Researcher: The target is the UPF0159 protein Ta1429 from Thermoplasma acidophilum: EKVRLIKYSNEREEMQKVLALLMYPFAEDASGIISRIKAMELSEASAILERIRDLRKNRRMKVGRPFEAVNYVFEVTTNYGAFRDLQRHRFLSIVRKPLTVSYGFDVPPIIAKMPDLSEEYAEAMKDAERVYRIIKERYGAWIAQYAVPFAYRYPVVFTTNLAEATYFIELRSTPQAHFDLRDIAIRMYNEIKSVHPSLAGIIKFV

The starting nanobody, numbered sequentially along its chain, is: QVQLVESGGALVQPGGSLRLSCAASGRTFSEYAMRWYRQAPGKEREWVAGITGDSGLTSYEDSVKGRFTISRDDARNTVYLQMNSLKPEDTAVYYCAADYYEGNTLYVSDYWGQGTQVTVSS

A model of the two together, with the target as the first chain:
Amino acid sequence: EKVRLIKYSNEREEMQKVLALLMYPFAEDASGIISRIKAMELSEASAILERIRDLRKNRRMKVGRPFEAVNYVFEVTTNYGAFRDLQRHRFLSIVRKPLTVSYGFDVPPIIAKMPDLSEEYAEAMKDAERVYRIIKERYGAWIAQYAVPFAYRYPVVFTTNLAEATYFIELRSTPQAHFDLRDIAIRMYNEIKSVHPSLAGIIKFV
Amino acid sequence: QVQLVESGGALVQPGGSLRLSCAASGRTFSEYAMRWYRQAPGKEREWVAGITGDSGLTSYEDSVKGRFTISRDDARNTVYLQMNSLKPEDTAVYYCAADYYEGNTLYVSDYWGQGTQVTVSS
Repeated sequence: EKVRLIKYSNEREEMQKVLALLMYPFAEDASGIISRIKAMELSEASAILERIRDLRKNRRMKVGRPFEAVNYVFEVTTNYGAFRDLQRHRFLSIVRKPLTVSYGFDVPPIIAKMPDLSEEYAEAMKDAERVYRIIKERYGAWIAQYAVPFAYRYPVVFTTNLAEATYFIELRSTPQAHFDLRDIAIRMYNEIKSVHPSLAGIIKFV
Repeated sequence: QVQLVESGGALVQPGGSLRLSCAASGRTFSEYAMRWYRQAPGKEREWVAGITGDSGLTSYEDSVKGRFTISRDDARNTVYLQMNSLKPEDTAVYYCAADYYEGNTLYVSDYWGQGTQVTVSS
């Protein structure tokens, strides 16, 4: 899978954390706010989140720091070029594997439409794979990484939070975004929506 | 741990309906979030629908919203996907997945069975 959600927390508990953090600055009694929120009906909590969604008029308006309390772990398998752009997002913690030829490679759509050029592209990737294996055998995998073209894929695991994910998804899901990042953004959105249907509503500009 | 068996796939005409089943065994079903995925030939596996554990909240991928309904029967440890108004684009192998608790954290299952084939063709 190109994008895989690995780990998340129960939505009711996450909504309670977010609401507690949202309400704390306006509460006289910090110890009482948690009790009130735990007693809150799910529909009431969802309605509050919908109001916050409605206040966001454009994708430049951040969702706010309380949404940093909702965390996800994702694994993304994508080409190295797309990964370089992914890692420029400031709030993503990233753990990665060494570059290798084991996960296959991506063919850009413009090349994929041209059969002769697609064949030449695939042969170039096969040649690079052969060189990688020669270097790995002789000098080890660390040095062999320099022979891996950017089109090859590798998995990366990263931890993010809902505030960072919202920013990334809303920025990169536009038609102007590079197609690889746009696809990753939409897939991340769908994974969050699949497990956190209420909280995913905050991700407005998809 | 949790064993999942998909069934109910068939060949149907456009506009037709199918109900897929996913039977779970091995653990208490009500603790698990359940999801349906599909994979068409030559394409990546795609999320279709999800249902949360205790609260039973449902969610759908945009292209199936309004046509597909996910539901669960905790007494039978079964999740269903009712598919109406089927289109050729819905042709795929359909898989179910269960997420499990470890402590207070939910983990997405990485195991996929054989799935069940749905074919929509005139």

Modeller: All structures and effects on binding here are computed predictions, not measurements.

Researcher: What happens when the binder has serine in place of Asp54, glycine in place of Ser55 and arginine in place of Ala98?

Modeller: The predicted effect is negative, so the starting design remains the current lead. In CDR2, position 55 loses a faint contact with target Leu42, while position 54 and CDR3 position 98 have no steady partner either way. Elsewhere, binder Arg35, Tyr37 and Arg45 lose contacts with target Val195, Glu191 and Glu1, respectively. No single replacement can be blamed.

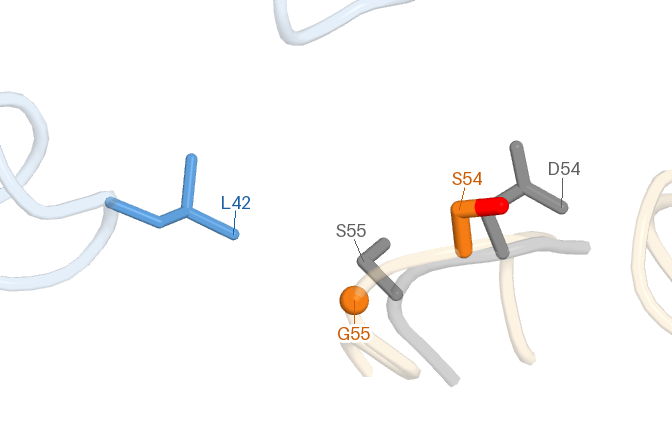
Serine in place of Asp54 and glycine in place of Ser55, with old side chains gray, new ones orange and target Leu42 blue. The close-ups each come from a single predicted structure, whose polar contacts are dashed; only those that persist from model to model count as bonds in the text.

Researcher: And phenylalanine in place of Arg27, serine in place of Glu31 and phenylalanine in place of Leu106?

Modeller: This variant has a slightly negative predicted effect and is dropped. CDR1 positions 27 and 31 stay off the target. In CDR3, Phe106 keeps leucine's backbone hydrogen bond to target Tyr8 and its packing against Tyr8, Ser9 and Asn10, but binder Tyr101 loses its hydrogen bond to that asparagine.

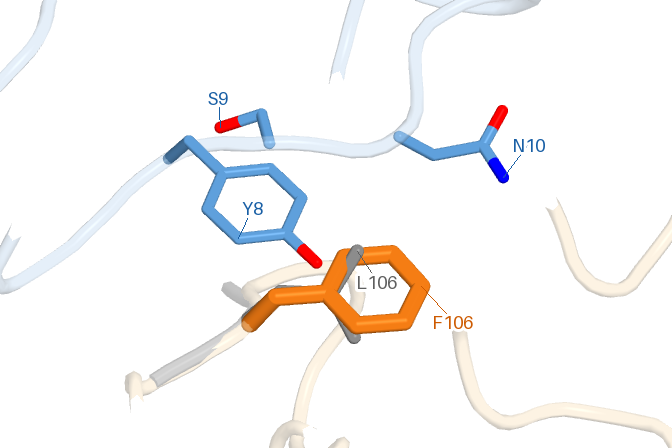
Phenylalanine in place of Leu106, beside target Tyr8, Ser9 and Asn10.

Researcher: What about the same replacements at 27 and 31, with histidine in place of Ala33?

Modeller: The predicted effect is negative, and the current lead stands. Like alanine, histidine at this CDR1 position only grazes target Tyr8, so the contacts do not explain the decline.

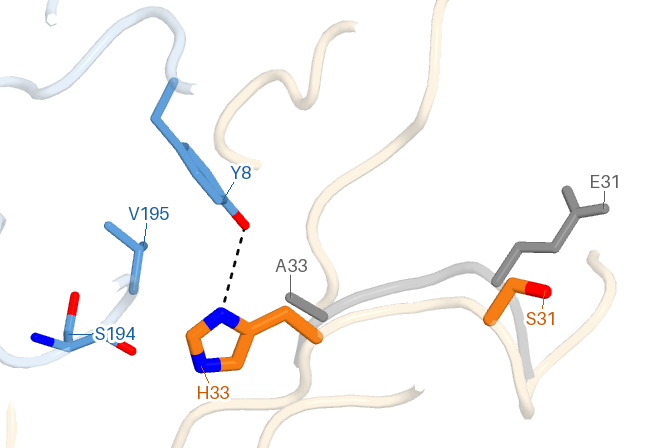
Histidine in place of Ala33 and serine in place of Glu31, with target Tyr8, Ser194 and Val195.

Researcher: Suppose Phe27, Ser31 and Phe106 come with threonine in place of Tyr100 and tryptophan in place of Tyr107?

Modeller: The predicted effect is positive, making this the current lead. In CDR3, Trp107 reaches target Ile6 as well as Lys7, which tyrosine already contacts. Position 100 has no steady partner, and binder Tyr101 and Asp110 lose their bonds to target Asn10 and Arg4. The other three replacements are slightly unfavorable as a set, so the gain probably involves Thr100, the broader ring of Trp107, or both.

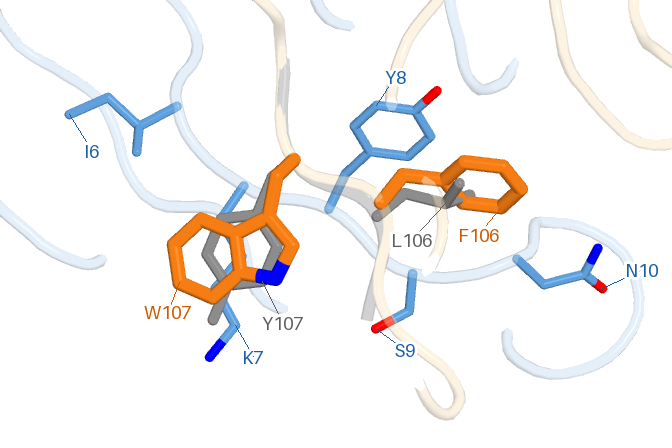
Phenylalanine in place of Leu106 and tryptophan in place of Tyr107, along target Ile6 to Asn10.

Researcher: What of threonine in place of Ala33, valine in place of Ala97, lysine in place of Glu102, isoleucine in place of Phe106 and tyrosine in place of Trp107?

Modeller: Together they have a positive predicted effect, and all carry forward. Thr33 brushes target Ser194 as well as Tyr8, while CDR3 positions 97 and 102 make no lasting contact. Ile106 keeps the backbone bond to target Tyr8 but loses Ser9, and Tyr107 gives up target Ile6. Binder Asp110 regains its salt bridge to target Arg4, though the credit cannot be assigned.

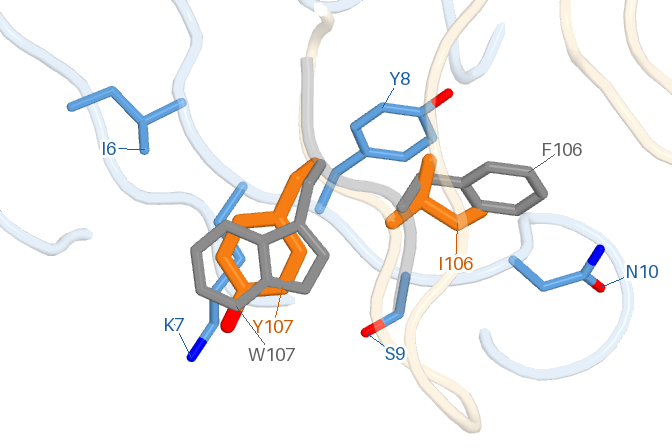
Isoleucine in place of Phe106 and tyrosine in place of Trp107, along target Ile6 to Asn10.

Researcher: How does glutamate in place of Thr105 fare in CDR3?

Modeller: The predicted effect is about neutral, so threonine stays. Glutamate keeps the packing against target Lys7 and adds a salt bridge to it, but binder Ile106 loses target Asn10 and binder Asp110 loses its bridge to Arg4. These changes may cancel out.

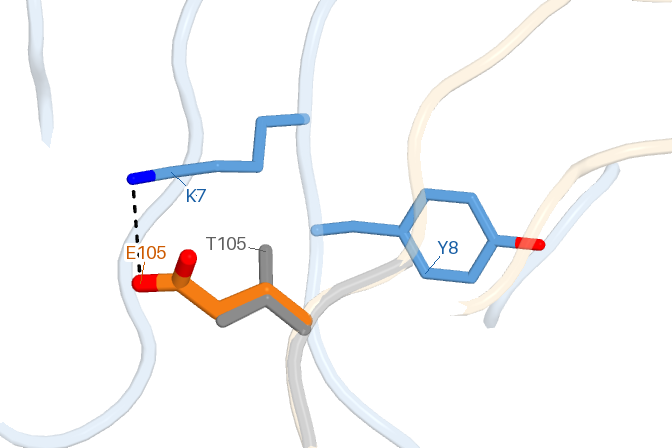
Glutamate in place of Thr105, with target Lys7 and Tyr8.

Researcher: And threonine in place of Val108, in the same loop?

Modeller: The prediction hardly moves, and the current lead is unchanged. Similar in shape to valine, threonine preserves the packing against target Leu5, Ile6 and Tyr8 and the backbone pairing with Ile6. Its hydroxyl adds hydrogen bonds to the backbone of Leu5 and Ile6, which may only repay the cost of shedding water.

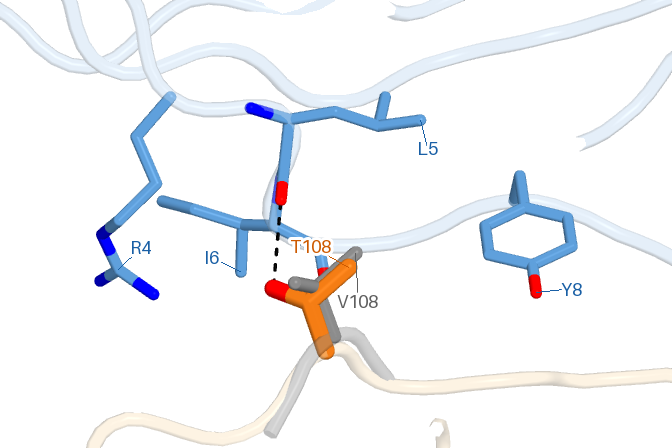
Threonine in place of Val108, with target Arg4, Leu5, Ile6 and Tyr8.

Researcher: What does tyrosine in place of Thr100 do?

Modeller: Its predicted effect is neutral, so Thr100 remains. Neither residue holds a contact with the target, which fits the indifference to size here.

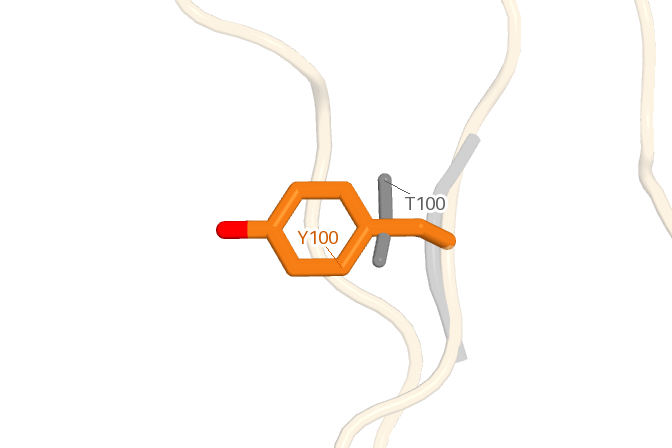
Tyrosine in place of Thr100, with no target residue near enough to show.

Researcher: What if Tyr100 comes with alanine in place of Gly50 and alanine in place of Val97?

Modeller: That variant is set aside, with a negative predicted effect. Positions 97 and 100 remain out of contact. In CDR2, Ala50 presses against target Ser194, which glycine only skims. Binder Arg35 loses its packing against target Ser194 and Val195, and binder Tyr37 its hydrogen bond to Glu191. The added methyl may crowd this helix, although it is not tested alone.

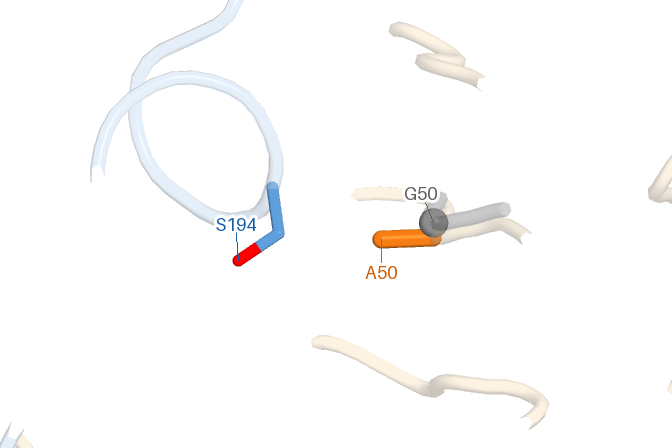
Alanine in place of Gly50, beside target Ser194.

Researcher: How about lysine in place of Ala98 with threonine in place of Val108?

Modeller: The predicted effect is negligible, and neither is kept. Position 98 still has no steady partner, and Thr108 again bonds to the backbone of target Leu5 and Ile6. Binder Asn104 gains a hydrogen bond to target Asn10, while binder Asp110 loses its bridge to Arg4.

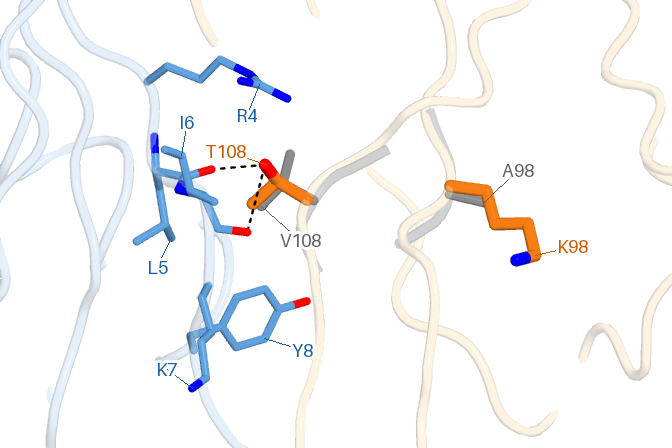
Threonine in place of Val108 and lysine in place of Ala98, with target Arg4 to Tyr8.

Researcher: And threonine in place of Val97, glutamate in place of Thr105 and threonine in place of Val108?

Modeller: Here the predicted effect is positive, and this becomes the current lead. Glu105 rests against target Lys7 and hydrogen-bonds to Ser9. Thr108 adds its backbone-directed hydrogen bonds but loses packing against target Ile6, and binder Asp110 loses its salt bridge. Position 97 stays out of contact. Since Glu105 and Thr108 are each neutral alone, the gain may come from their combination or indirectly from Thr97.

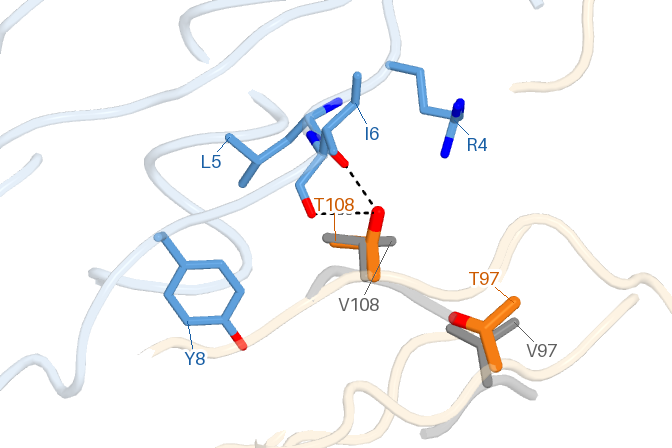
Threonine in place of both Val108 and Val97, with target Arg4, Leu5, Ile6 and Tyr8.

Researcher: What follows from threonine in place of Gly50?

Modeller: A strongly negative predicted effect, so glycine stays. Threonine turns a glancing contact with target Ser194 into packing and a hydrogen bond. However, binder Arg35 loses its hold on that serine and its salt bridge to target Glu191. As with alanine, a side chain here seems to displace a more valuable neighbor.

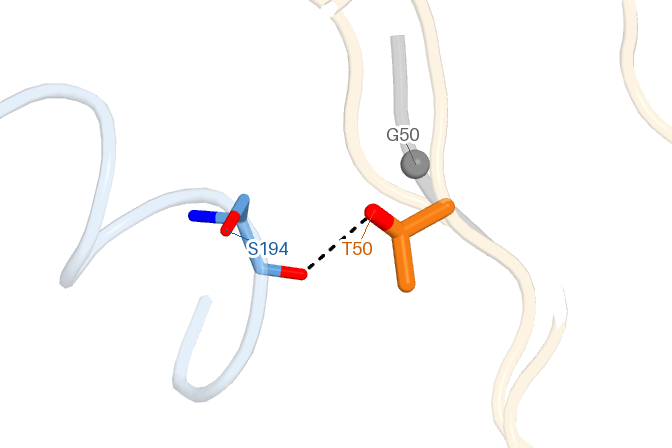
Threonine in place of Gly50, beside target Ser194.

Researcher: What about glutamate in place of Lys65, lysine in place of Ala98 and tyrosine in place of Thr100?

Modeller: The predicted effect is roughly neutral, leaving the current lead as it is. Framework Glu65 comes just within reach of target Lys193, where lysine has no steady contact, but the opposite charges form no salt bridge. Positions 98 and 100 stay unengaged, and the Thr108 side chain loses its bond to target Ile6.

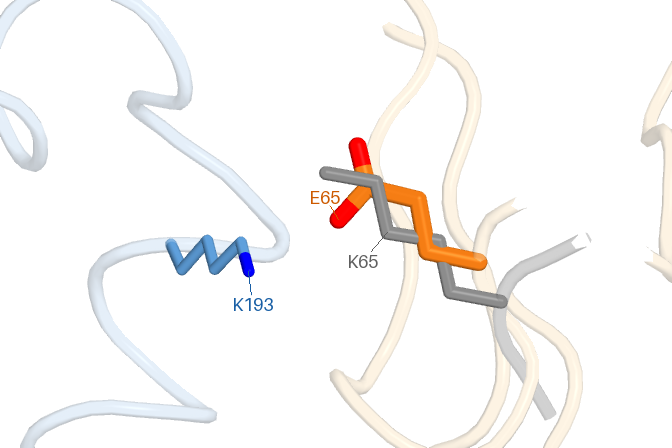
Glutamate in place of Lys65, near target Lys193.

Researcher: And those replacements at 98 and 100 with valine in place of Thr108?

Modeller: The predicted effect is slightly negative, so they are not adopted. Valine regains packing against target Ile6 but lacks the hydroxyl that bonds to the target backbone. Binder Glu46 also loses a salt bridge to target Arg187. This hints that threonine helps in this setting, without isolating it.

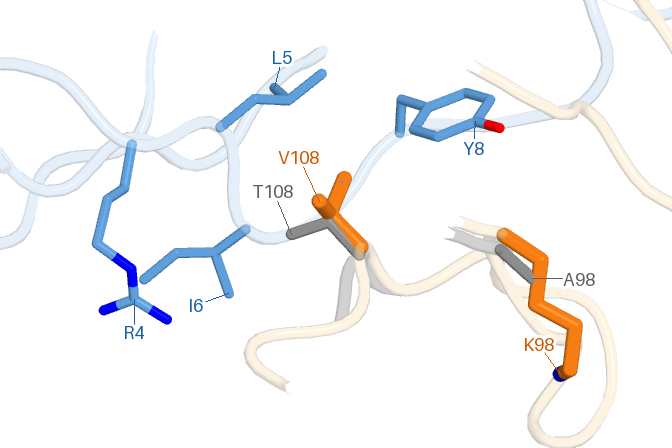
Valine in place of Thr108 and lysine in place of Ala98, with target Arg4, Leu5, Ile6 and Tyr8.

Researcher: How does tyrosine in place of Ser55 do?

Modeller: Its predicted effect is strongly negative, and serine is retained. Serine lightly touches target Leu42, whereas the tyrosine variant cannot be placed reliably on the target. The ring may be too bulky, but there are no trustworthy contacts to confirm that.

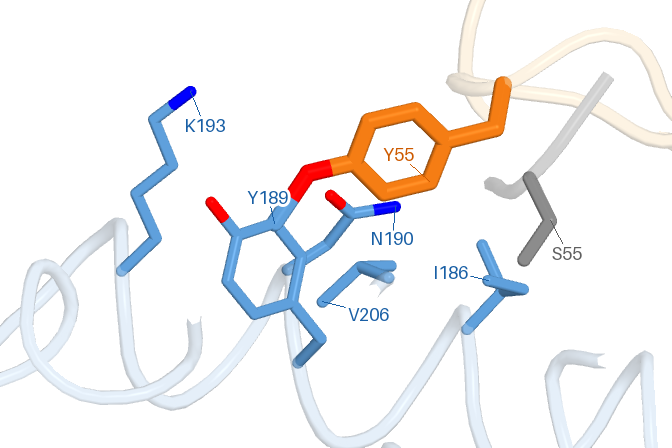
Tyrosine in place of Ser55, with the old binder overlaid on the new pose and target Ile186, Tyr189, Asn190, Lys193 and Val206 shown.

Researcher: Which design is best overall?

Modeller: The current lead, carrying Phe27, Ser31, Thr33, Thr97, Thr100, Lys102, Glu105, Ile106 and Thr108. It is predicted to be far better than the start, with a confidently modelled interface: QVQLVESGGALVQPGGSLRLSCAASGFTFSSYTMRWYRQAPGKEREWVAGITGDSGLTSYEDSVKGRFTISRDDARNTVYLQMNSLKPEDTAVYYCTADTYKGNEIYTSDYWGQGTQVTVSS

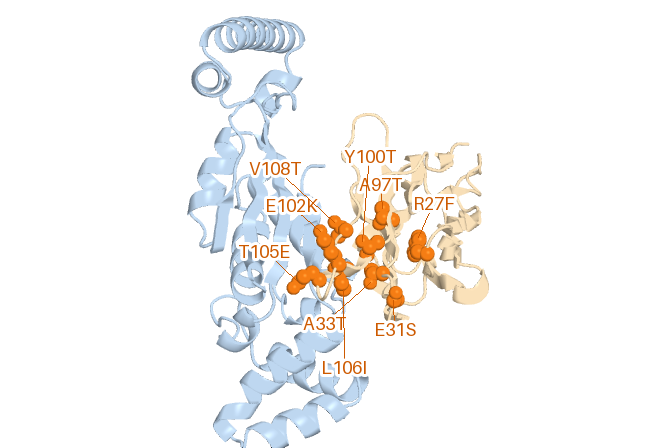
The final complex, with the target pale blue, the binder pale orange and side chains that differ from the start as orange spheres.

Researcher: What does this target want from a binder?

Modeller: The predictions favor a CDR3 that pairs with the target's strand, through backbone bonds from binder 106 and 108 to target Tyr8 and Ile6. A hydrophobic residue suits 106, an aromatic suits 107 beside target Lys7, and a small branched residue suits 108. Thr108 and Glu105 improve the prediction when combined with Thr97, and binder Asp99 also bonds to target Tyr8.

Along the target's helix, they favor keeping binder Arg35 and Tyr37 as hydrogen-bond donors to Glu191, and the broad ring of binder Trp47 against Asn190, Lys193 and Ser194. The binder's acidic Asp62 and Glu46 meet target Lys193 and Arg187, while its Leu57 covers target Leu42 and Pro197.

They disfavor a bulky ring at binder 55 and replacing Gly50 with threonine, or probably even alanine. An extra hydrogen bond or salt bridge is not enough by itself to improve predicted binding, and the variants that disturb binder Arg35 all fare worse.